# An antibody Fv at the surface of human FDXACB1

The target was a sequence from human ferredoxin-fold anticodon-binding domain-containing protein 1 (FDXACB1): LYPPCYVHDVSFWIDQKKGFDELEFHTVARAVSQDTIISIQFLSRFQHPKTQQVSLCYRLTYQTCDKALTQQQVASMQSQFRKEIQQHLYVIPR

The starting binder was an antibody Fv: VH: QVQLVQSGAEVKKPGATVKISCKVSGYTFTDYYMHWVQQAPGKGLEWMGRVDPEDGETKYDPKFQGRVTITADTSTDTAYMELSSLRSEDTAVYYCARDYYGDISYWRYFDYWGQGTLVTVSS VL: DIVMTQSPDSLAVSLGERATINCKSSESVLYSSDNKNYLAWYQQKPGQPPKLLIYWASTRESGVPDRFSGSGSGTDFTLTISSLQAEDVAVYYCQQYYSTPTFGQGTKLEQL

Here is the predicted structure of the unmutated complex.
């Protein structure tokens, strides 16, 4: 049997002057999830037609090889990840 | 017309501090980061750090962390780089450089450079 | 840090001939969110600051002659001068801006 995996998308507004550090985004994801996030896939870029603000959306896949994850554990990691990127990457989660 | 004009060459002794200015014109100073780049004689370019002139936020390369201070004075449209505890290997030309604004990326390329300031550290 | 390695360290090219300078990064500089290579090329003449030639690996900066072109993706990049002019004698640097900026060691281009 394969271990369950959970897929959560994260989207956020970036600060266009400060910019978005994609490498650091991956680093924060690995740190917060203790490497439970095994895949990070860029999905889309959206520019708001009136404000010109830009948002990005990524898909995160959570899975372990040796321990079954629960939906609550993954939700907690996702919540913490959203807080960490806001603190470190000049983003506002949607 | 964008211009970055740096202060003149300096001669310093080991252990001293140097502070180089970079006065800008031809654009809105607070709209772009200002970076500083070191080039030792006969060597390549090394990024030192940057400042956001709008809020004073800085980021430094670990090689220079603790010895470099980069600031911006919006009343005079002038950026400064101060390097302390100078060593002979700090002998180099120092450039200020403006990054390009308008991309989504955190790191950018440098579209305008100052003329360079030679700092010579000798005993 | 992403290490940028240029080759050759120097080359001599006759006027009107093609010059080719290579740049290799230790890690990919391709940004997934915009699918662009975060790689720039600079020209530096003696006593002058670097001058931006190419950004996003292949986009020529305004005012840069058509004989300069950039190519490559991921980790391997090339600057080509299709027909060398005397004023092209300089040192050329590649720079990545995918992460904390780093430069190649430089390639000195001389007139043969």
């Amino acid at each position: 049997l394969y271990p369950p995996c959970y897929v959560h998308d994260v989207s956020f507004w970036i600060d266009q002057k400060k910019g978005f550090d994609e490498l650091e985004f991956h680093t924060v994801a690995r740190a917060v999830s203790q490497d439970t996030i095994i895949s990070i896939q860029f999905l889309s870029r959206f520019q708001h037609p009136k404000t010109q603000q830009v948002s990005l959306c990524y898909r995160l896949t959570y899975q372990t090889c040796d321990k079954a994850l629960t939906q609550q554990q993954v939700a907690s990691m996702q919540s913490q990840f959203r807080k960490e990127i806001q603190q470190h990457l000049y983003v506002i989660p949607r | 017309q964008v211009q970055l004009v740096q202060s003149g060459a300096e001669v310093k002794k080991p252990g001293a501090t140097v502070k180089i200015s970079c006065k800008v014109s031809g654009y809105t100073f607070t709209d772009y980061y200002m970076h500083w780049v070191q080039q030792a004689p006969g060597k390549g370019l090394e990024w030192m750090g940057r400042v956001d002139p709008e809020d004073g936020e800085t980021k430094y390369d670990p090689k220079f962390q603790g010895r470099v201070t980069i600031t911006a004075d919006t009343s005079t449209d002038t950026a400064y780089m101060e390097l302390s505890s100078l060593r002979s290997e700090d002998t180099a030309v120092y450039y200020c450089a403006r990054d390009y604004y308008g991309d989504i990326s955190y790191w950018r390329y440098f579209d305008y450079w100052g003329q360079g300031t030679l700092v010579t550290v000798s005993s | 840090d992403i290490v940028m390695t240029q080759s050759p360290d120097s080359l001599a090219v006759s006027l009107g001939e093609r010059a080719t300078i290579n740049c290799k990064s230790s890690e990919s500089v391709l940004y997934s969110s915009d699918n662009k290579n975060y790689l720039a090329w600079y020209q530096q003449k003696p006593g002058q600051p670097p001058k931006l030639l190419i950004y996003w690996a292949s986009t020529r900066e305004s005012g840069v002659p058509d004989r300069f072109s950039g190519s490559g993706s991921g980790t391997d990049f090339t600057l080509t001068i299709s027909s060398l002019q005397a004023e092209d004698v300089a040192v050329y640097y590649c720079q990545q801006y995918y992460s904390t900026p780093t430069f190649g060691q430089g390639t000195k281009l001389e007139q043969l």

The site centered on a target loop, Q16 to D21, flanked by helix residues E22 and L23 and strand residues including I14 and F42. Initially, acidic VH CDR-H2 residues paired with target K17 and K18, VH CDR-H3 lay along the loop, and VL met target E22, L23 and F42.

All structures and outcomes here were model predictions, not experimental results. Binder residues are marked VH or VL and numbered sequentially along each chain. Each design was built on the running best, initially the starting Fv.

## VL CDR-L1 and target E22

Design 1, VL E27Q+N35D, did not appreciably alter the predicted association relative to the starting Fv. Neither position made steady contact with the target before or after mutation. Some contacts elsewhere disappeared, including the hydrogen bond from VH W107 to target D21, at no evident cost. The pair was not kept.

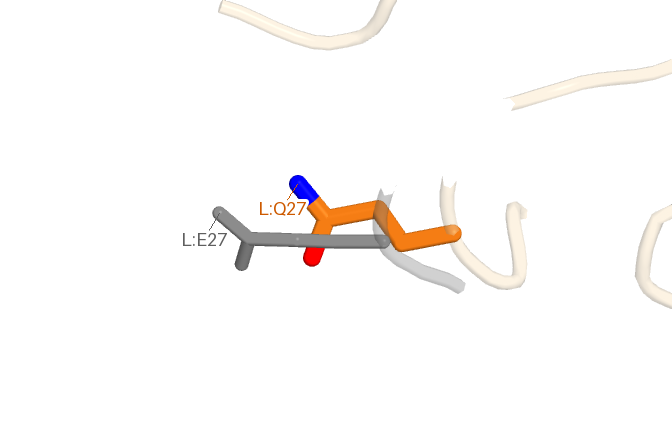
VL E27Q is shown with the old side chain gray and the new one orange; target residues, blue in close-ups, were too distant to be drawn here. Here and below, any dashes link polar atoms that lie close in one sampled model; the text goes by what most predictions agree on, which may be fewer bonds.

Introducing VL E27Q+S32N in design 2 slightly increased predicted affinity. VL S32 had hydrogen-bonded to target E22 through both backbone and side chain, whereas the asparagine only grazed target F42. VL Q27 stayed out of contact, and VH CDR-H3 lost interactions, so the contacts did not explain the gain. Both mutations were carried forward.

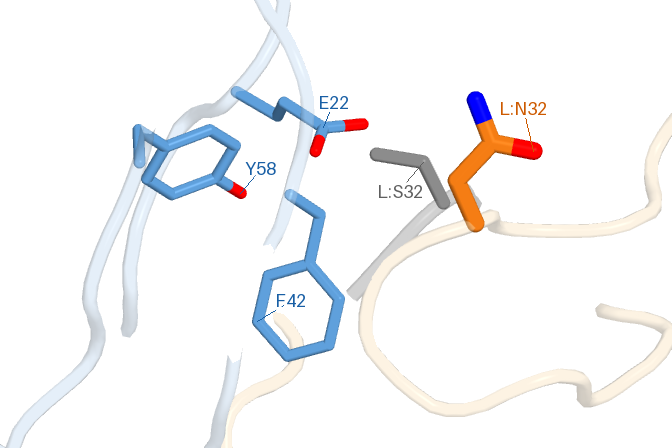
VL S32N is shown with target E22, F42 and Y58.

## VH and the target lysines

The predicted outcome of VH D31E+D52W, design 3, was a loss of binding. VH D31 had only brushed target K17, but VH D52 had formed salt bridges with target K17 and K18. The mutant could not be placed reliably on the target and was discarded. Replacing a carboxylate beside two lysines with a bulky, neutral indole was a plausible cause, although neither mutation was tested alone.

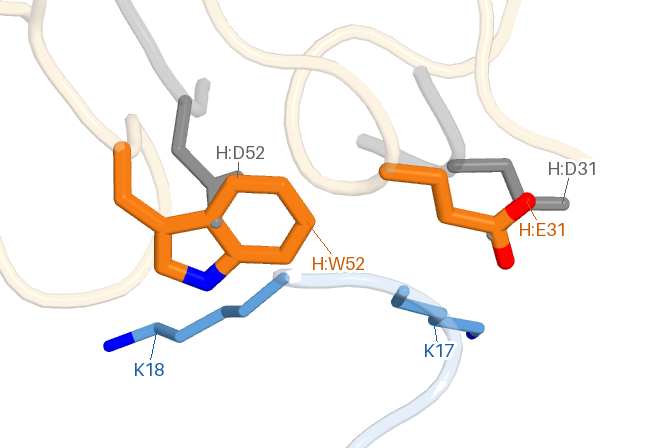
VH D31E+D52W is shown with target K17 and K18.

## The VL loops around target E22, L23 and F42

Relative to the running best, VL N32S+P101W in design 4 weakened the modelled association. The restored serine exchanged a marginal contact with target F42 for one with target E22. VL position 101 had no steady contact as either residue, and contacts elsewhere increased, leaving the loss unexplained. The proline may have supported the shape of CDR-L3. The pair was dropped.

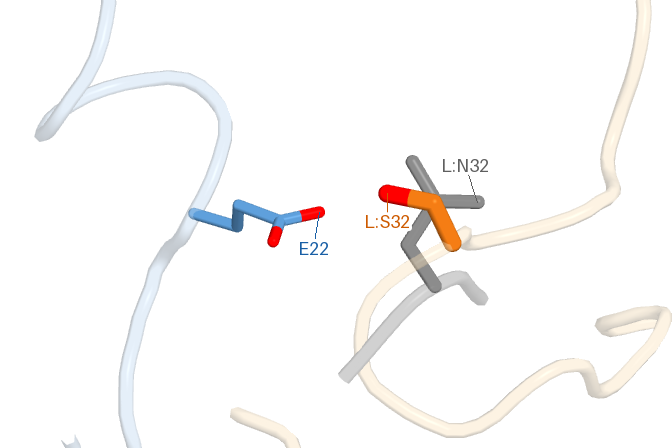
VL N32S is shown with target E22.

Introducing VL N32S+S99Y in design 5 slightly increased computed affinity. VL position 32 lost its faint contact with target F42, while VL Y99 packed against target L23, which the serine had scarcely reached. An aromatic ring covering a leucine could account for the small gain. This became the running best, differing from the start by VL E27Q+S99Y.

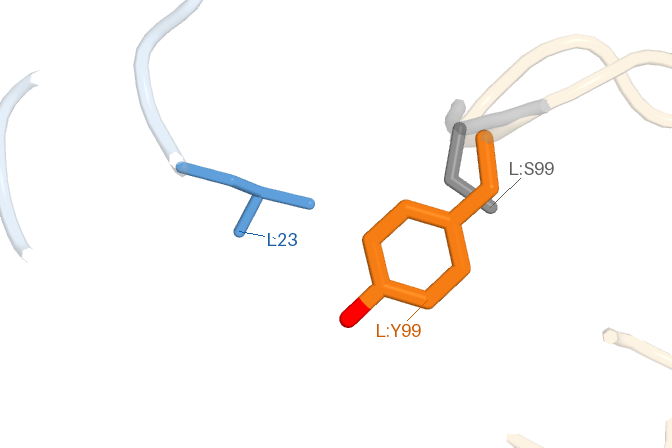
VL S99Y is shown with target L23.

The outcome of VL Y31W+Y99S, design 6, was a predicted loss of binding. The tryptophan preserved the packing of VL Y31 against target E22 and added a hydrogen bond to it, while VL S99 gave up most contact with target L23. The added bond was evidently not enough, and the design was set aside.

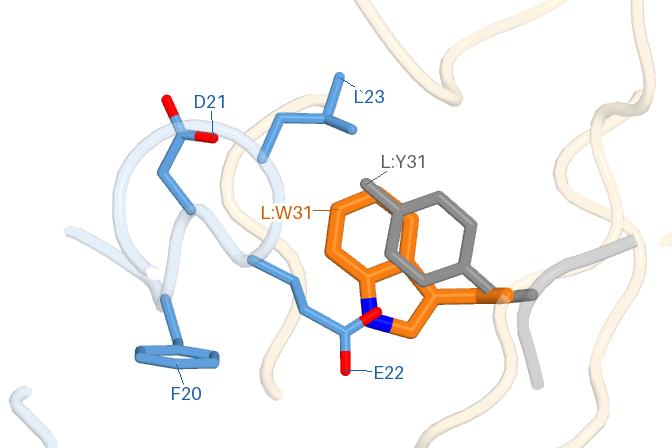
VL Y31W is shown with target F20, D21, E22 and L23.

Relative to the running best, VL Y31F+Y99S in design 7 did not appreciably alter the predicted association. Phenylalanine kept the packing against target E22. Contact with target L23 faded and VL S33 lost its hydrogen bond to target E22, perhaps offset by new VH CDR-H3 contacts with target F20, D21 and Y90. Because design 6 shared VL Y99S, phenylalanine suited VL position 31 better than tryptophan in this background. Design 5 remained the running best.

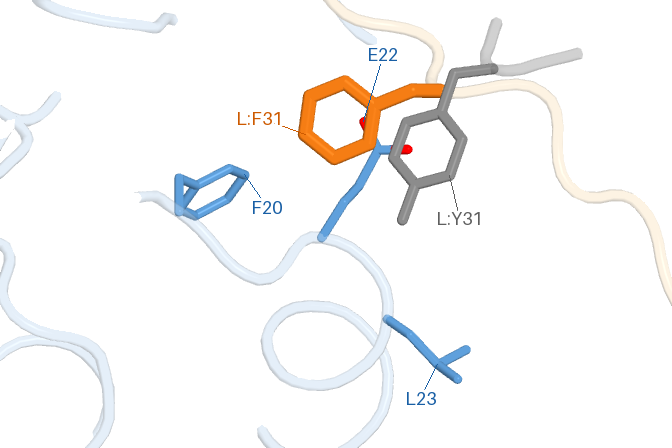
VL Y31F is shown with target F20, E22 and L23.

Introducing VL Y98F+Y99S in design 8 slightly decreased expected affinity. VL F98 packed against target L23, where VL Y98 had lacked steady contact in the running best, but VL S99 retained only a light touch on that leucine. The hydrogen bond from VL S33 to target E22 was again lost. Shifting the aromatic contact along CDR-L3 apparently did not compensate, and neither mutation was kept.

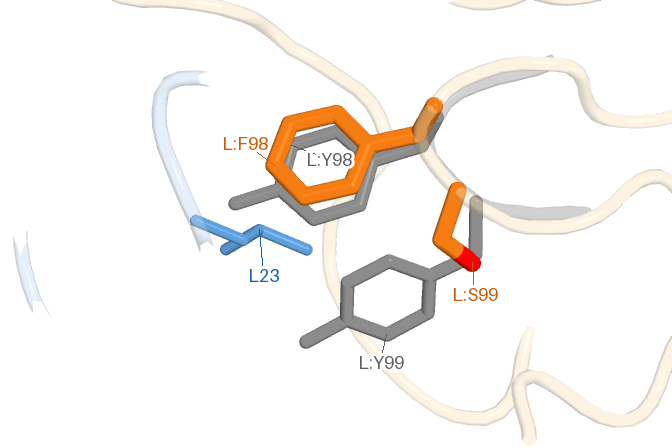
VL Y98F+Y99S is shown with target L23.

The computed outcome of VL Y31W+S33P+W56Y+Y99S, design 9, was a slight gain in binding. VL W31 added packing against target F20 and a hydrogen bond to target E22. VL P33 lost the serine's bond to that glutamate but stayed against target F42, and VH I104 reached target V54. VL position 56 remained out of contact, and VL S99 largely released target L23.

Design 6 had carried VL Y31W+Y99S alone, so the improvement over it came from VL S33P+W56Y. A nonpolar, rigid proline beside target F42 was the likelier contributor, but the two were not separated. All four mutations were carried forward.

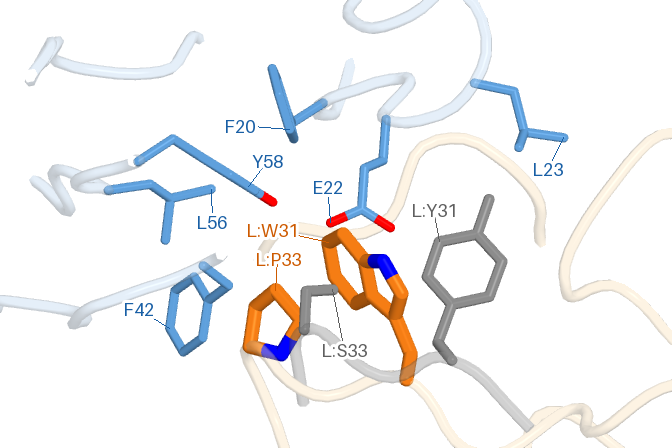
VL Y31W+S33P is shown with target F20, E22, L23, F42, L56 and Y58.

Relative to the running best, VL W31Y+P33I in design 10 weakened the predicted association. VL Y31 hydrogen-bonded to the target F20 backbone instead of target E22. Isoleucine extended the proline's contact with target F42 to target F20, L56 and Y58, while VH I104 lost target V54. Broader packing at VL position 33 thus did not ensure a better design, possibly because proline's restraint on the loop mattered more. The pair was rejected.

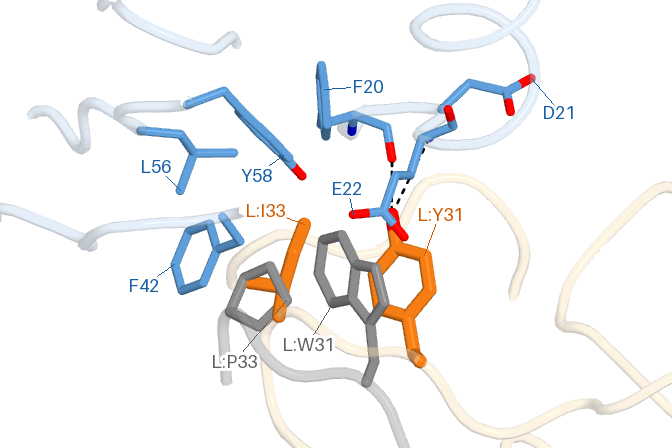
VL W31Y+P33I is shown with target F20, D21, E22, F42, L56 and Y58.

## VH CDR-H3 and the neighboring VL loops

Introducing VH G102P with VL W31Y+T59Y in design 11 greatly increased predicted affinity. VL Y31 kept the tryptophan's packing against target F20 and E22, with its hydrogen bond now going to the target F20 backbone. VH G102 had grazed target Q16, whereas the proline made no steady contact, and neither did VL position 59 before or after.

Elsewhere, VH Y106 gained a backbone hydrogen bond with target F20 and packing against target Y90, and VH W107 bonded to target D21, although VH R108 lost target Q16. Proline may have stiffened CDR-H3 in a favorable shape, but no single mutation could be credited. All three entered the running best.

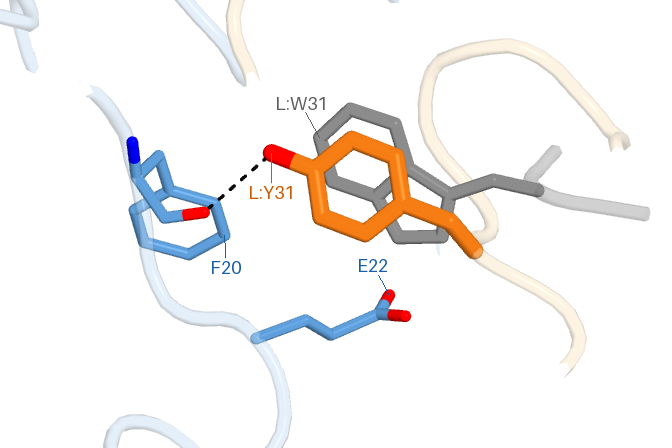
VL W31Y is shown with target F20 and E22.

The outcome of VL S99G+T100H, design 12, was no real change in modelled binding. VL S99 had by now settled against target L23, and glycine loosened that contact. VL position 100 stayed out of steady contact, while VH contacts around target K17 rearranged with both gains and losses. The pair was not retained.

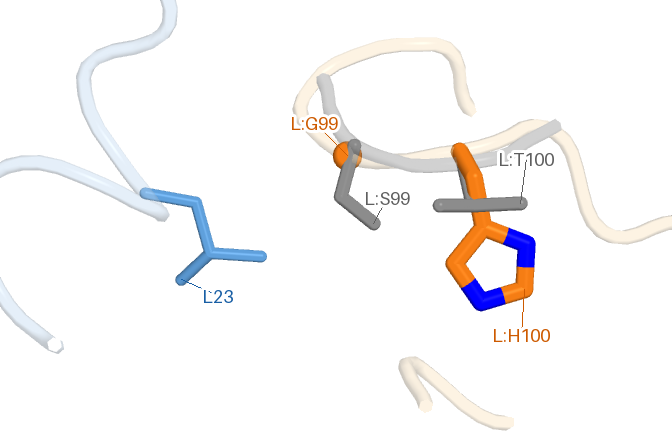
VL S99G+T100H is shown with target L23.

Relative to the running best, VL S32F in design 13 weakened the computed association. Phenylalanine kept the backbone hydrogen bond to target E22 and the contact with target F42, but replaced the serine's side-chain bond to the glutamate with packing. Placing a nonpolar ring against a carboxylate probably contributed, since design 2 had tolerated losing that bond with a polar asparagine. The mutation was dropped.

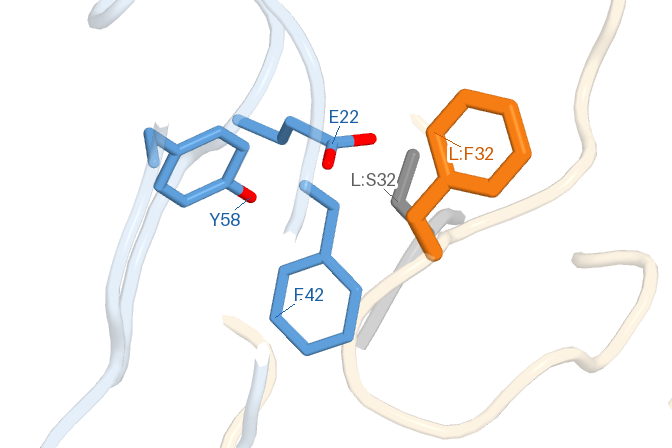
VL S32F is shown with target E22, F42 and Y58.

Introducing VL S32H+T100H in design 14 slightly increased predicted affinity. VL H32 preserved the serine's hydrogen bonds to target E22 and its contact with target F42, and added packing against the glutamate. Unlike phenylalanine, histidine offered a ring that could also donate a hydrogen bond, a plausible source of the gain. VL H100 made no steady contact, though an indirect contribution was not excluded. Both were kept.

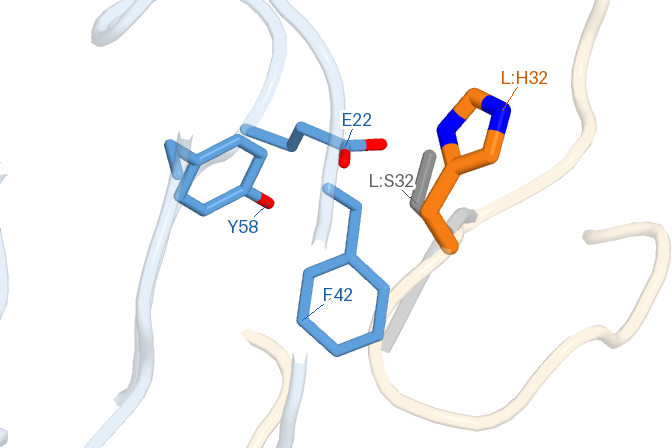
VL S32H is shown with target E22, F42 and Y58.

The predicted outcome of VH I104H+S105M with VL H32Y, design 15, was a large loss of binding. VH I104 had nestled against target I14, R45, V54 and L56, VH S105 had skimmed target K18 to F20, and VL H32 had engaged target E22 and F42. No reliable complex emerged for the mutant, which was discarded. A polar histidine may have suited the largely hydrophobic patch poorly, but the other two enlarged side chains could also have interfered.

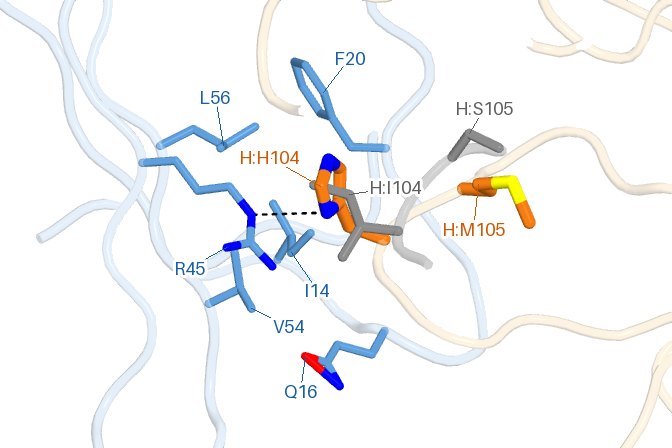
VH I104H+S105M is shown with target I14, Q16, F20, R45, V54 and L56.

## The whole interface

Design 14 was the best overall, with the sequence: VH: QVQLVQSGAEVKKPGATVKISCKVSGYTFTDYYMHWVQQAPGKGLEWMGRVDPEDGETKYDPKFQGRVTITADTSTDTAYMELSSLRSEDTAVYYCARDYYPDISYWRYFDYWGQGTLVTVSS VL: DIVMTQSPDSLAVSLGERATINCKSSQSVLYHPDNKNYLAWYQQKPGQPPKLLIYYASYRESGVPDRFSGSGSGTDFTLTISSLQAEDVAVYYCQQYYSHPTFGQGTKLEQL

It carried VH G102P and VL E27Q+S32H+S33P+W56Y+T59Y+T100H. Its interface was modelled with confidence, and its predicted binding was far better than that of the starting Fv.

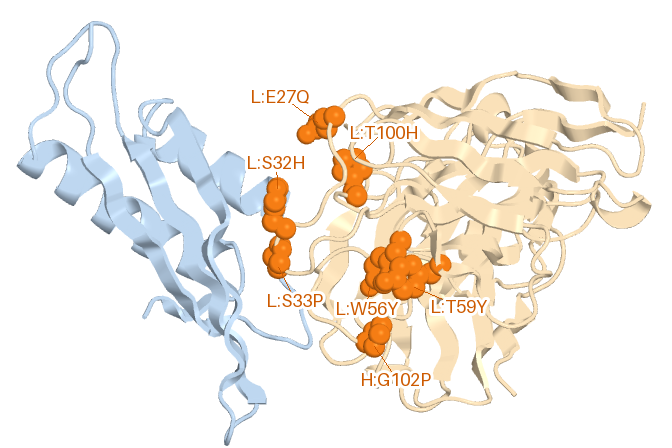
The final complex is shown with the target pale blue, the binder pale orange and side chains that differ from the start as orange spheres.

In VH, the predictions favored a binder with carboxylates at positions 52, 54, 55 and 57 facing target K17 and K18, and at 103 facing target R45. Aliphatic VH I104 covered the hydrophobic strand residues, while aromatic VH Y106 and W107, together with VH R108, held the target loop through packing and hydrogen bonds.

In VL, they favored tyrosine at 31 against target F20 and E22, a polar hydrogen-bond donor at 32, proline at 33 beside target F42, and tyrosine retained at 98 near target E22 and L23. VH P102 and VL Y59 accompanied the largest gain without steady target contact, so any benefit from them was presumably indirect.

The predictions disfavored phenylalanine at VL 32, as well as combinations that replaced VH D52, VH I104, VL P33 or VL P101. Added contacts alone were an unreliable guide to better predicted binding.